Scientist: The site on signal peptidase I from Prochlorococcus mixes exposed hydrophobic side chains with charges and loop backbone, so a nanobody must cover greasy patches without stranding polar groups.

The target sequence is: MFKSFFDFILFFLGLRKTAIISGESMFPYLKEGDIVFFKKYKKNKSILKNRQIVIFNHPFKNKNLIKRINSVNQNNIEVIGDNIEFSEDSNKFGLINNEKIIGIVTSKLIIPKLKNFLIQKNRSTSLNPK

The starting nanobody is: QVQLQESGGGLVQPGGSLRLSCAASGFTLGERHMYWVRQAPEKGLEWVSTIMPGDGETYYKDSVKGRFTVSRDNAKNTLYLQMNSLKPEDAAQYYCATKLPGHGGKLYRGQGTQVTVSS

A model of the two together, with the target as the first chain:
Amino acid sequence: MFKSFFDFILFFLGLRKTAIISGESMFPYLKEGDIVFFKKYKKNKSILKNRQIVIFNHPFKNKNLIKRINSVNQNNIEVIGDNIEFSEDSNKFGLINNEKIIGIVTSKLIIPKLKNFLIQKNRSTSLNPK
Amino acid sequence: QVQLQESGGGLVQPGGSLRLSCAASGFTLGERHMYWVRQAPEKGLEWVSTIMPGDGETYYKDSVKGRFTVSRDNAKNTLYLQMNSLKPEDAAQYYCATKLPGHGGKLYRGQGTQVTVSS
């Protein structure tokens, strides 16, 4: 609760972005239509840790994915989906180079009244990760 | 080095209860997502429950919600599944599982324990 409220304040300060979840790969933690807050990834400043959720460019397709870090190496990460039935992970598309990382998820929105406001913002500013 | 060993399966009547255990060694169970999955004969692997690392938030497949409870004992490095109000469709081989680092997201599981529900 407090993390998503803090992130909502940071969003207005330009220090957080939002994304609307599409697809099933992070079920049950993230569901279709959920909104996450994230901070932009900055190489050499951002610290990557196991269990963080990241948004990154698909290595082979023109789309962005959201996955969980399973392990961190010096210049790349191994990623997995939380959904063990319907996820394509690093065993399918390899490790993700850190330069492909767009952002690190900081919280999931749990305040329903704010959801409609943020959906309008995402419709005008971002199509991903969706 | 990493081992998962399930136990506690058996034969029960419909409406009965079982408590499954999963002893883990070679890693700290509370630091990883842990899953219960099951497989009935000639069927694919089915997700049953997840317990998150750290605070231990739990999630369940809709068909078992309210009947099954996943938990862990970090001091014993052991995962549990309390199964109540068992139905014939719950009969399966049950596995605890996780995605180990450095394996590309492959699901690692034990040998499993059989749950049979019959009158």
């Amino acid at each position: 609760m407090f993390k998503s409220f803090f992130d909502f304040i940071l969003f207005f300060l330009g220090l957080r972005k939002t994304a609307i979840i599409s697809g099933e790969s992070m079920f049950p933690y993230l569901k279709e239509g959920d909104i996450v807050f994230f901070k932009k990834y900055k190489k050499n400043k951002s610290i990557l840790k196991n269990r963080q959720i990241v948004i990154f460019n698909h290595p082979f397709k023109n789309k962005n994915l959201i996955k969980r870090i399973n392990s961190v190496n010096q210049n790349n990460i191994e990623v997995i989906g939380d959904n063990i039935e319907f996820s394509e992970d690093s065993n399918k598309f390899g490790l993700i180079n850190n330069e492909k990382i767009i952002g690190i998820v900081t919280s999931k929105l749990i305040i329903p009244k704010l959801k409609n406001f943020l959906i309008q913002k995402n419709r005008s500013t971002s199509l991903n990760p969706k | 080095q990493v081992q998962l060993q399930e136990s506690g399966g058996g034969l029960v009547q419909p409406g009965g209860s079982l408590r499954l255990s999963c002893a883990a060694s070679g890693f700290t169970l509370g630091e990883r997502h842990m899953y219960w999955v099951r497989q009935a004969p000639e069927k694919g692997l089915e997700w049953v429950s997840t317990i998150m690392p750290g605070d231990g938030e739990t999630y369940y497949k809709d068909s078992v919600k309210g009947r099954f409870t996943v938990s862990r004992d970090n001091a014993k490095n052991t995962l549990y599944l309390q199964m109540n109000s068992l139905k014939p469709e719950d009969a399966a081989q049950y596995y605890c599982a996780t995605k180990l680092p450095g394996h590309g997201g492959k699901l690692y599981r034990g040998q499993g324990t059989q749950v049979t529900v019959s009158s």

Colleague: Numbering runs sequentially along each chain, not by an antibody scheme. All the structures and outcomes here are computed predictions, untested by experiment.

Scientist: In the binder's CDR3, Pro101 grazes target Asn70, Ser71 and Glu78. Could proline 101 to leucine weaken the interaction?

Colleague: Yes, it is predicted to. Leu101 packs against Glu78, but the binder loses hydrogen bonds to target Arg68, Asn70 and Glu85 while gaining others to Asp82 and Asn83. In this setting, the exchange seems unfavorable.

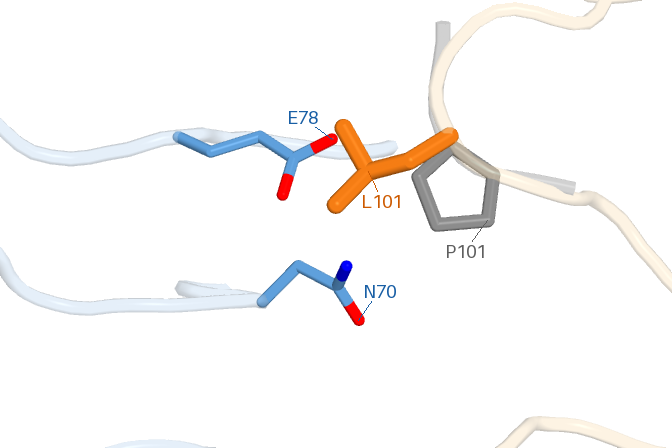
Proline 101 to leucine near target Asn70 and Glu78, with the old side chain gray, the new one orange and target residues blue. Each close-up shows one of several predicted models, with close polar atoms joined by dashes; only those that persist from model to model count as bonds in the text.

Scientist: Glu31, in CDR1, just reaches target Arg51. Tighter or looser binding after glutamate 31 to aspartate?

Colleague: Neither, really, in the model, so the starting design remains the incumbent. Asp31 makes a backbone hydrogen bond to Arg51, apparently adding little.

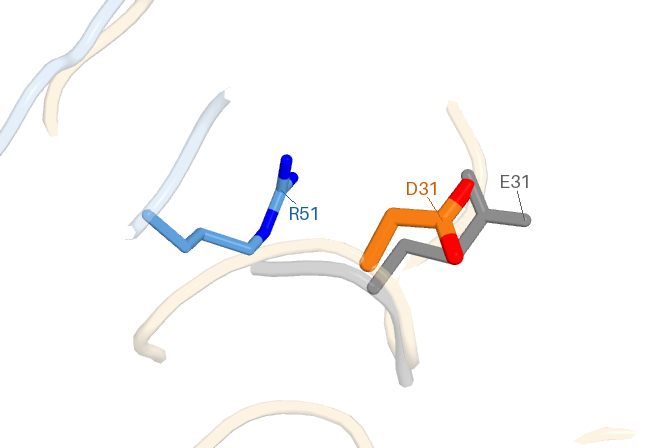
Glutamate 31 to aspartate beside target Arg51.

Scientist: Binder Tyr35 rests on target Ile84, Tyr59 covers target Pro28 and Tyr29, and Gly102's backbone bonds to target Glu78. How do tyrosine 35 to threonine, tyrosine 59 to leucine and glycine 102 to lysine look together?

Colleague: Poor; predicted binding deteriorates. Thr35 still meets Ile84, but Leu59 loses Tyr29, Lys102 loses the backbone bond, and framework Trp47 leaves target Ile84 and Glu85. Reduced aromatic coverage may matter, though no single mutation can be blamed.

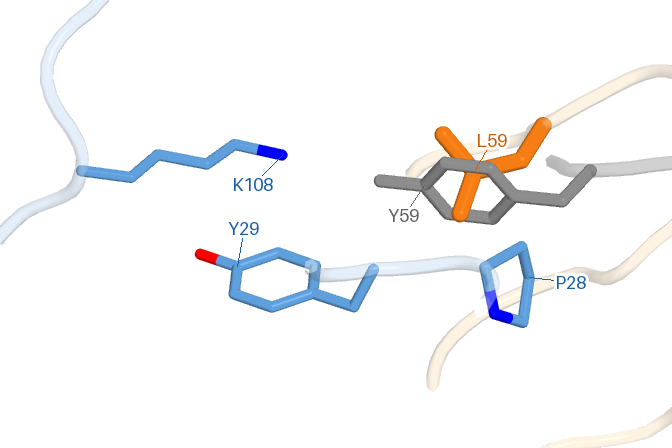
Tyrosine 59 to leucine with target Pro28, Tyr29 and Lys108.

Scientist: CDR3's Gly105 only brushes target Glu78, Ile80 and Asp89. How does glycine 105 to aspartate alter recognition?

Colleague: Predicted recognition improves, and this variant becomes the incumbent. Asp105 lies against Ile80 and hydrogen-bonds to target Ser87, Ser90 and the Gly81 backbone. A short carboxylate probably suits these donors well enough to offset losing binder Lys99's salt bridge to Asp89 and Gly104's backbone bond to target Asn91.

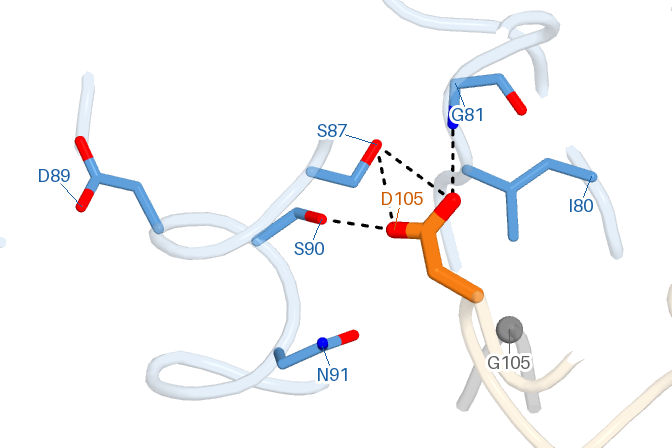
Glycine 105 to aspartate among target Ile80, Gly81, Ser87 and Ser90.

Scientist: Binder His33 bonds to target Arg68, Lys99 engages target Ile80 and the Gly81 and Asn83 backbone, and Leu100's backbone bonds to target Asn70. Could histidine 33 to tyrosine, lysine 99 to glutamine and leucine 100 to glutamine weaken the interaction?

Colleague: Yes, the predicted weakening is large. The model cannot place this variant reliably, so there are no new contacts to interpret. Losing lysine's backbone bonds is one possible cause.

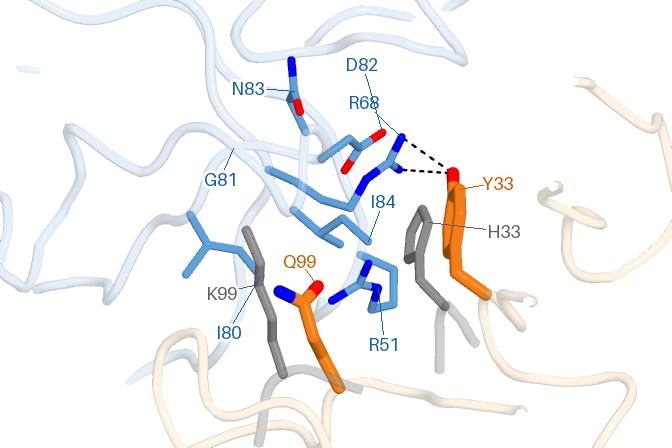
Lysine 99 to glutamine and histidine 33 to tyrosine near target Arg68, Gly81 and Asn83.

Scientist: In the incumbent, Glu31 has a backbone bond to target Arg51. Tighter or looser after glutamate 31 to aspartate in this background?

Colleague: Predicted binding is about the same, and the mutation is not kept. Asp31 only skims Arg51, suggesting that the backbone bond matters little.

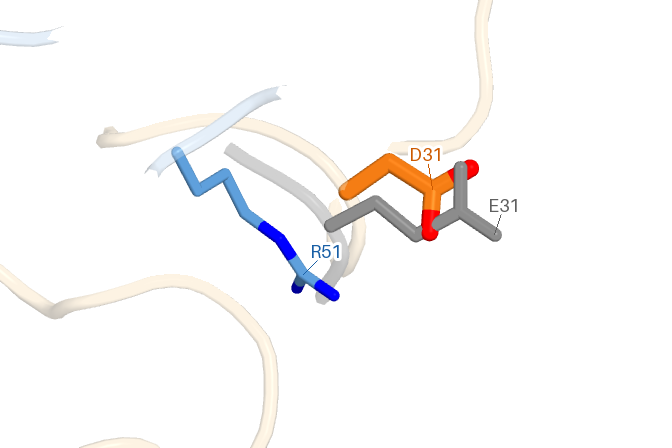
Glutamate 31 to aspartate next to target Arg51.

Scientist: Binder Tyr59 covers target Pro28 and Tyr29, Gly104's backbone bonds to target Glu78, and Asp105 holds the target serines. How do tyrosine 59 to phenylalanine, glycine 104 to aspartate and aspartate 105 to threonine look?

Colleague: Very poor; modelled binding drops sharply. Phe59 keeps both partners, but the binder shifts and both CDR3 positions lose their hydrogen bonds. Binder His33 leaves target Arg68, and framework Val37 leaves target Ile84. The CDR3 mutations seem the likelier cause.

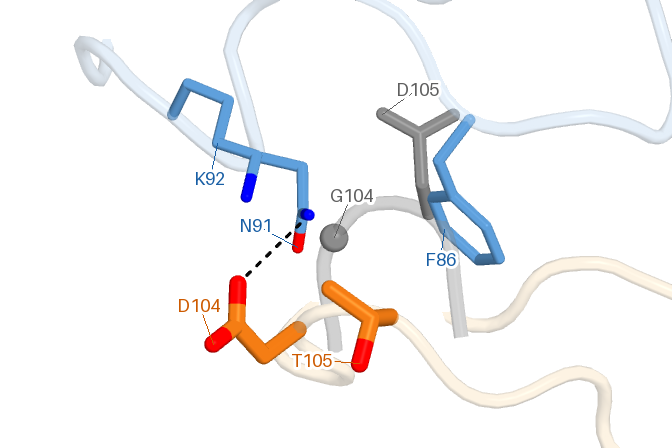
Aspartate 105 to threonine and glycine 104 to aspartate near target Phe86, Asn91 and Lys92.

Scientist: Binder Glu31 bonds to target Arg51, Tyr35 to the target's Asp82 backbone, and Asp105 to those serines. How do glutamate 31 to tryptophan, tyrosine 35 to valine and aspartate 105 to lysine alter recognition?

Colleague: Predicted recognition worsens greatly, and no dependable bound arrangement emerges. Reversing the charge at 105 and removing tyrosine's hydroxyl could each break bonds, but the three effects cannot be separated.

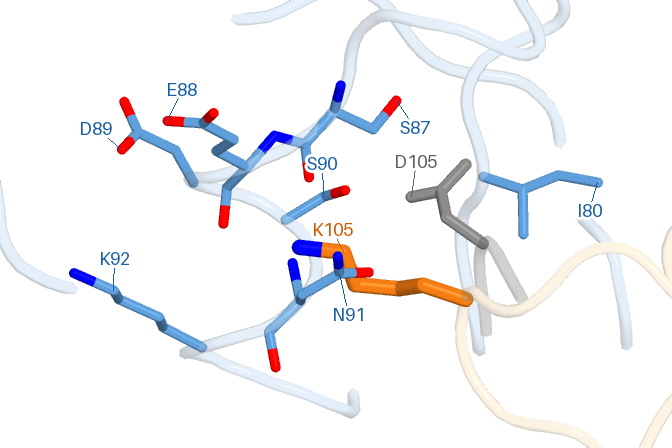
Aspartate 105 to lysine, overlaid on the earlier pose, near target Ser87, Asp89 and Ser90.

Scientist: Asp105 also leans on the target's hydrophobic Ile80. Could aspartate 105 to phenylalanine alone weaken the interaction?

Colleague: Yes, severely, by prediction. The ring contacts target Asn70, Glu78, Ile80 and Asn91, but aspartate's hydrogen bonds vanish, and binder His33 and Val37 again lose their partners. Extra packing apparently cannot replace polar bonding here.

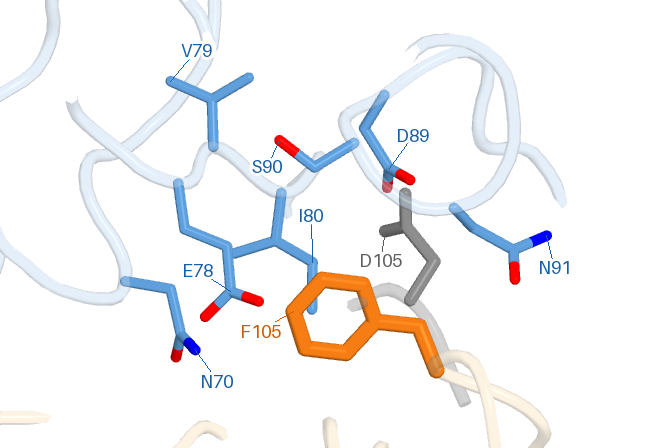
Aspartate 105 to phenylalanine among target Asn70, Glu78, Ile80 and Asn91.

Scientist: Binder Glu31 and Gly102 make backbone bonds to target Arg51 and Glu78 respectively, while Pro101 grazes target Asn70 and Glu78. Tighter or looser after glutamate 31 to aspartate, proline 101 to leucine and glycine 102 to tyrosine?

Colleague: Tighter, in the model, and all three join Asp105 in the incumbent. The binder repositions. Asp31 forms a salt bridge with Arg51, Leu101 packs against target Glu78, Ile80 and Asn91, and Tyr102 lies against Glu78, bonding to it and, through its backbone, to Asn91. Since Asp31 alone is neutral and Leu101 alone hurts the starting design, the benefit may depend on Tyr102 or on the combination.

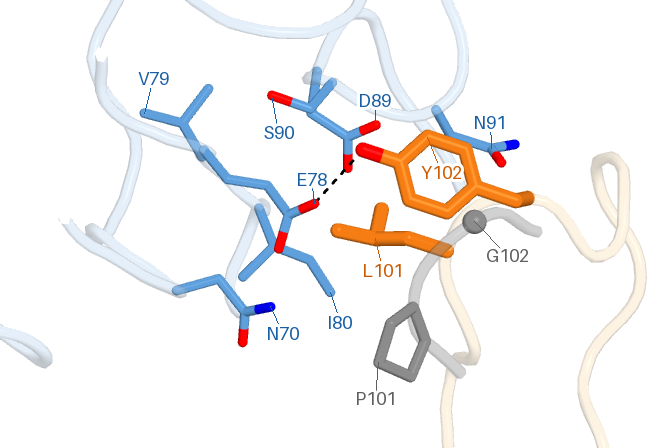
Proline 101 to leucine and glycine 102 to tyrosine with target Glu78, Ile80 and Asn91.

Scientist: Binder Lys99 now lies along target Ile80, Ile84 and Phe86, still bonding to the Gly81 and Asn83 backbone. How does lysine 99 to glutamine look by itself?

Colleague: Very poor; predicted binding falls steeply, leaving no trustworthy placement. Lysine probably fits because its hydrocarbon stem meets hydrophobic side chains while its charged tip reaches backbone carbonyls. Glutamine is shorter and neutral.

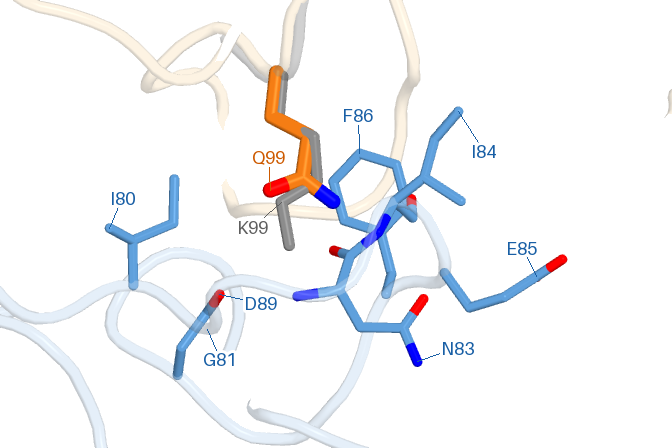
Lysine 99 to glutamine, overlaid on the earlier pose, among target Ile80, Gly81, Asn83, Ile84 and Phe86.

Scientist: CDR3's Lys106 has only glancing contact with target Phe86. How does lysine 106 to isoleucine alter recognition?

Colleague: Recognition is predicted to worsen greatly. Ile106 is just as peripheral, so its own contacts do not explain this. Binder Tyr102 loses its hold on target Glu78, hinting that the branched side chain disturbs the loop.

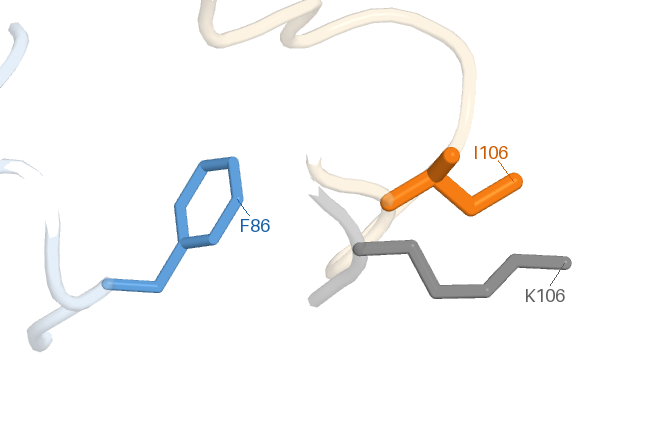
Lysine 106 to isoleucine beside target Phe86.

Scientist: CDR2's Pro53 brushes target Arg51. Binder Asp105 now rests on target Phe86, bonds to Asn91 and pairs with Lys92, while binder Lys106 grazes Phe86. Could proline 53 to aspartate, aspartate 105 to glycine and lysine 106 to glutamate weaken the interaction?

Colleague: Yes, a large loss is expected. Asp53 gains a salt bridge to Arg51, but binder Asp31 loses its own. Gly105 scarcely reaches Asn91, and Glu106 has no stable partner. Trading salt bridges probably does little to repay the CDR3 losses.

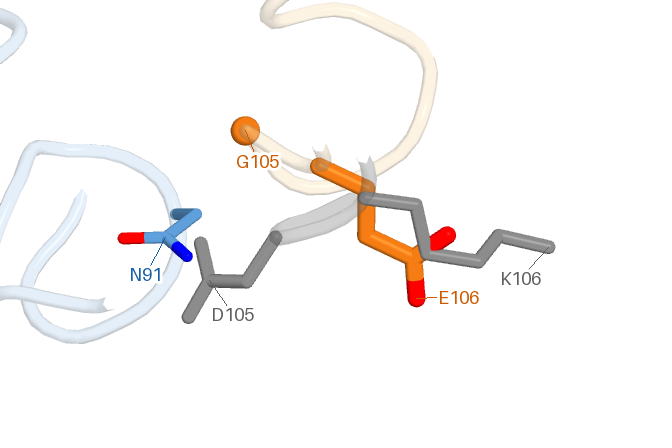
Aspartate 105 to glycine and lysine 106 to glutamate near target Asn91.

Scientist: Binder Met52 contacts target Asp82, Gly104's backbone bonds to target Asn91, and Leu107 sits on target Ile84. Tighter or looser after methionine 52 to lysine, glycine 104 to leucine and leucine 107 to valine?

Colleague: Far looser, by prediction, with no reliable complex to inspect. Leucine might crowd the loop at 104, and valine might fall short of Ile84, but neither effect is isolated.

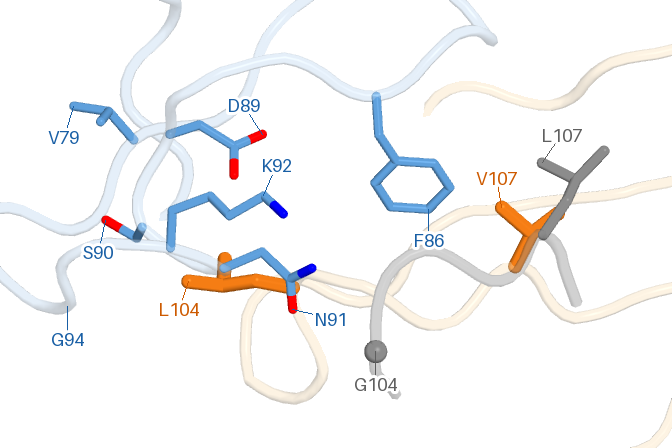
Glycine 104 to leucine and leucine 107 to valine, overlaid on the earlier pose, near target Phe86 and Asn91.

Scientist: Binder Leu100 now only skims target Asn91. How does leucine 100 to glutamine look alone?

Colleague: Promising: predicted binding improves, and the mutation is kept. Gln100 also only skims Asn91, and binder Trp47 loses contact with target Ile84, so the contacts do not explain the gain. A polar residue may simply suit this position better.

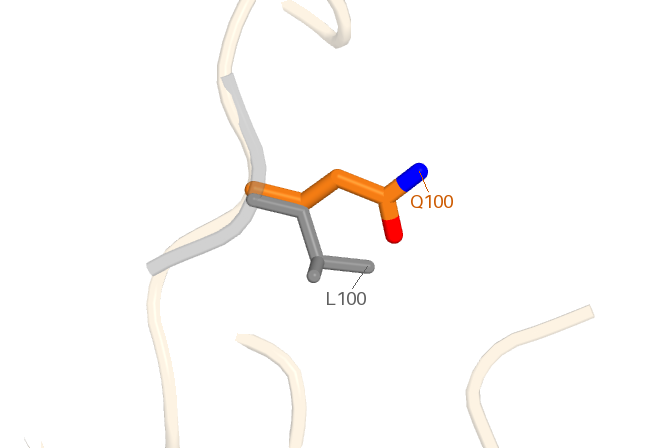
Leucine 100 to glutamine, with no target residue close enough to draw.

Scientist: Which design comes out best overall?

Colleague: This incumbent, carrying Asp31, Gln100, Leu101, Tyr102 and Asp105. It is predicted to bind far better than the start, with a confidently modelled interface.

Its sequence is: QVQLQESGGGLVQPGGSLRLSCAASGFTLGDRHMYWVRQAPEKGLEWVSTIMPGDGETYYKDSVKGRFTVSRDNAKNTLYLQMNSLKPEDAAQYYCATKQLYHGDKLYRGQGTQVTVSS

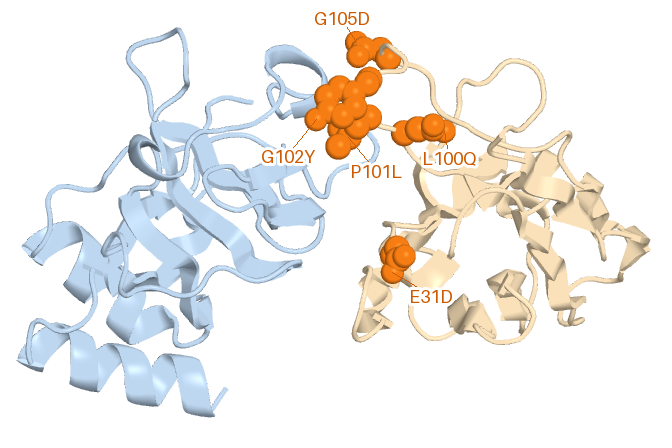
The final complex, with the target pale blue, the binder pale orange and side chains that differ from the start as orange spheres.

Scientist: So what does this target want from a binder?

Colleague: The predictions favor a CDR3 that combines packing with hydrogen bonds. That means lysine at 99 to reach the target's Gly81 and Asn83 backbone, and aspartate at 105 beside target Phe86 and Asn91. Leucine at 101 and tyrosine at 102, favored as part of a combination, cover the target around Glu78 and Asn91, with polar glutamine preferred at 100.

Around that core, binder Tyr35 and Leu107 cover target Ile84, aromatic Trp47 and Tyr59 cover the target's Phe27 to Tyr29 patch, and His33 and Met52 meet target Asp82.

The predictions argue against neutral glutamine at 99, a bulky hydrophobe at 105 and isoleucine at 106, despite that position's slight contact. They also favor keeping Gly104 and Tyr35, though that evidence comes only from combined mutations.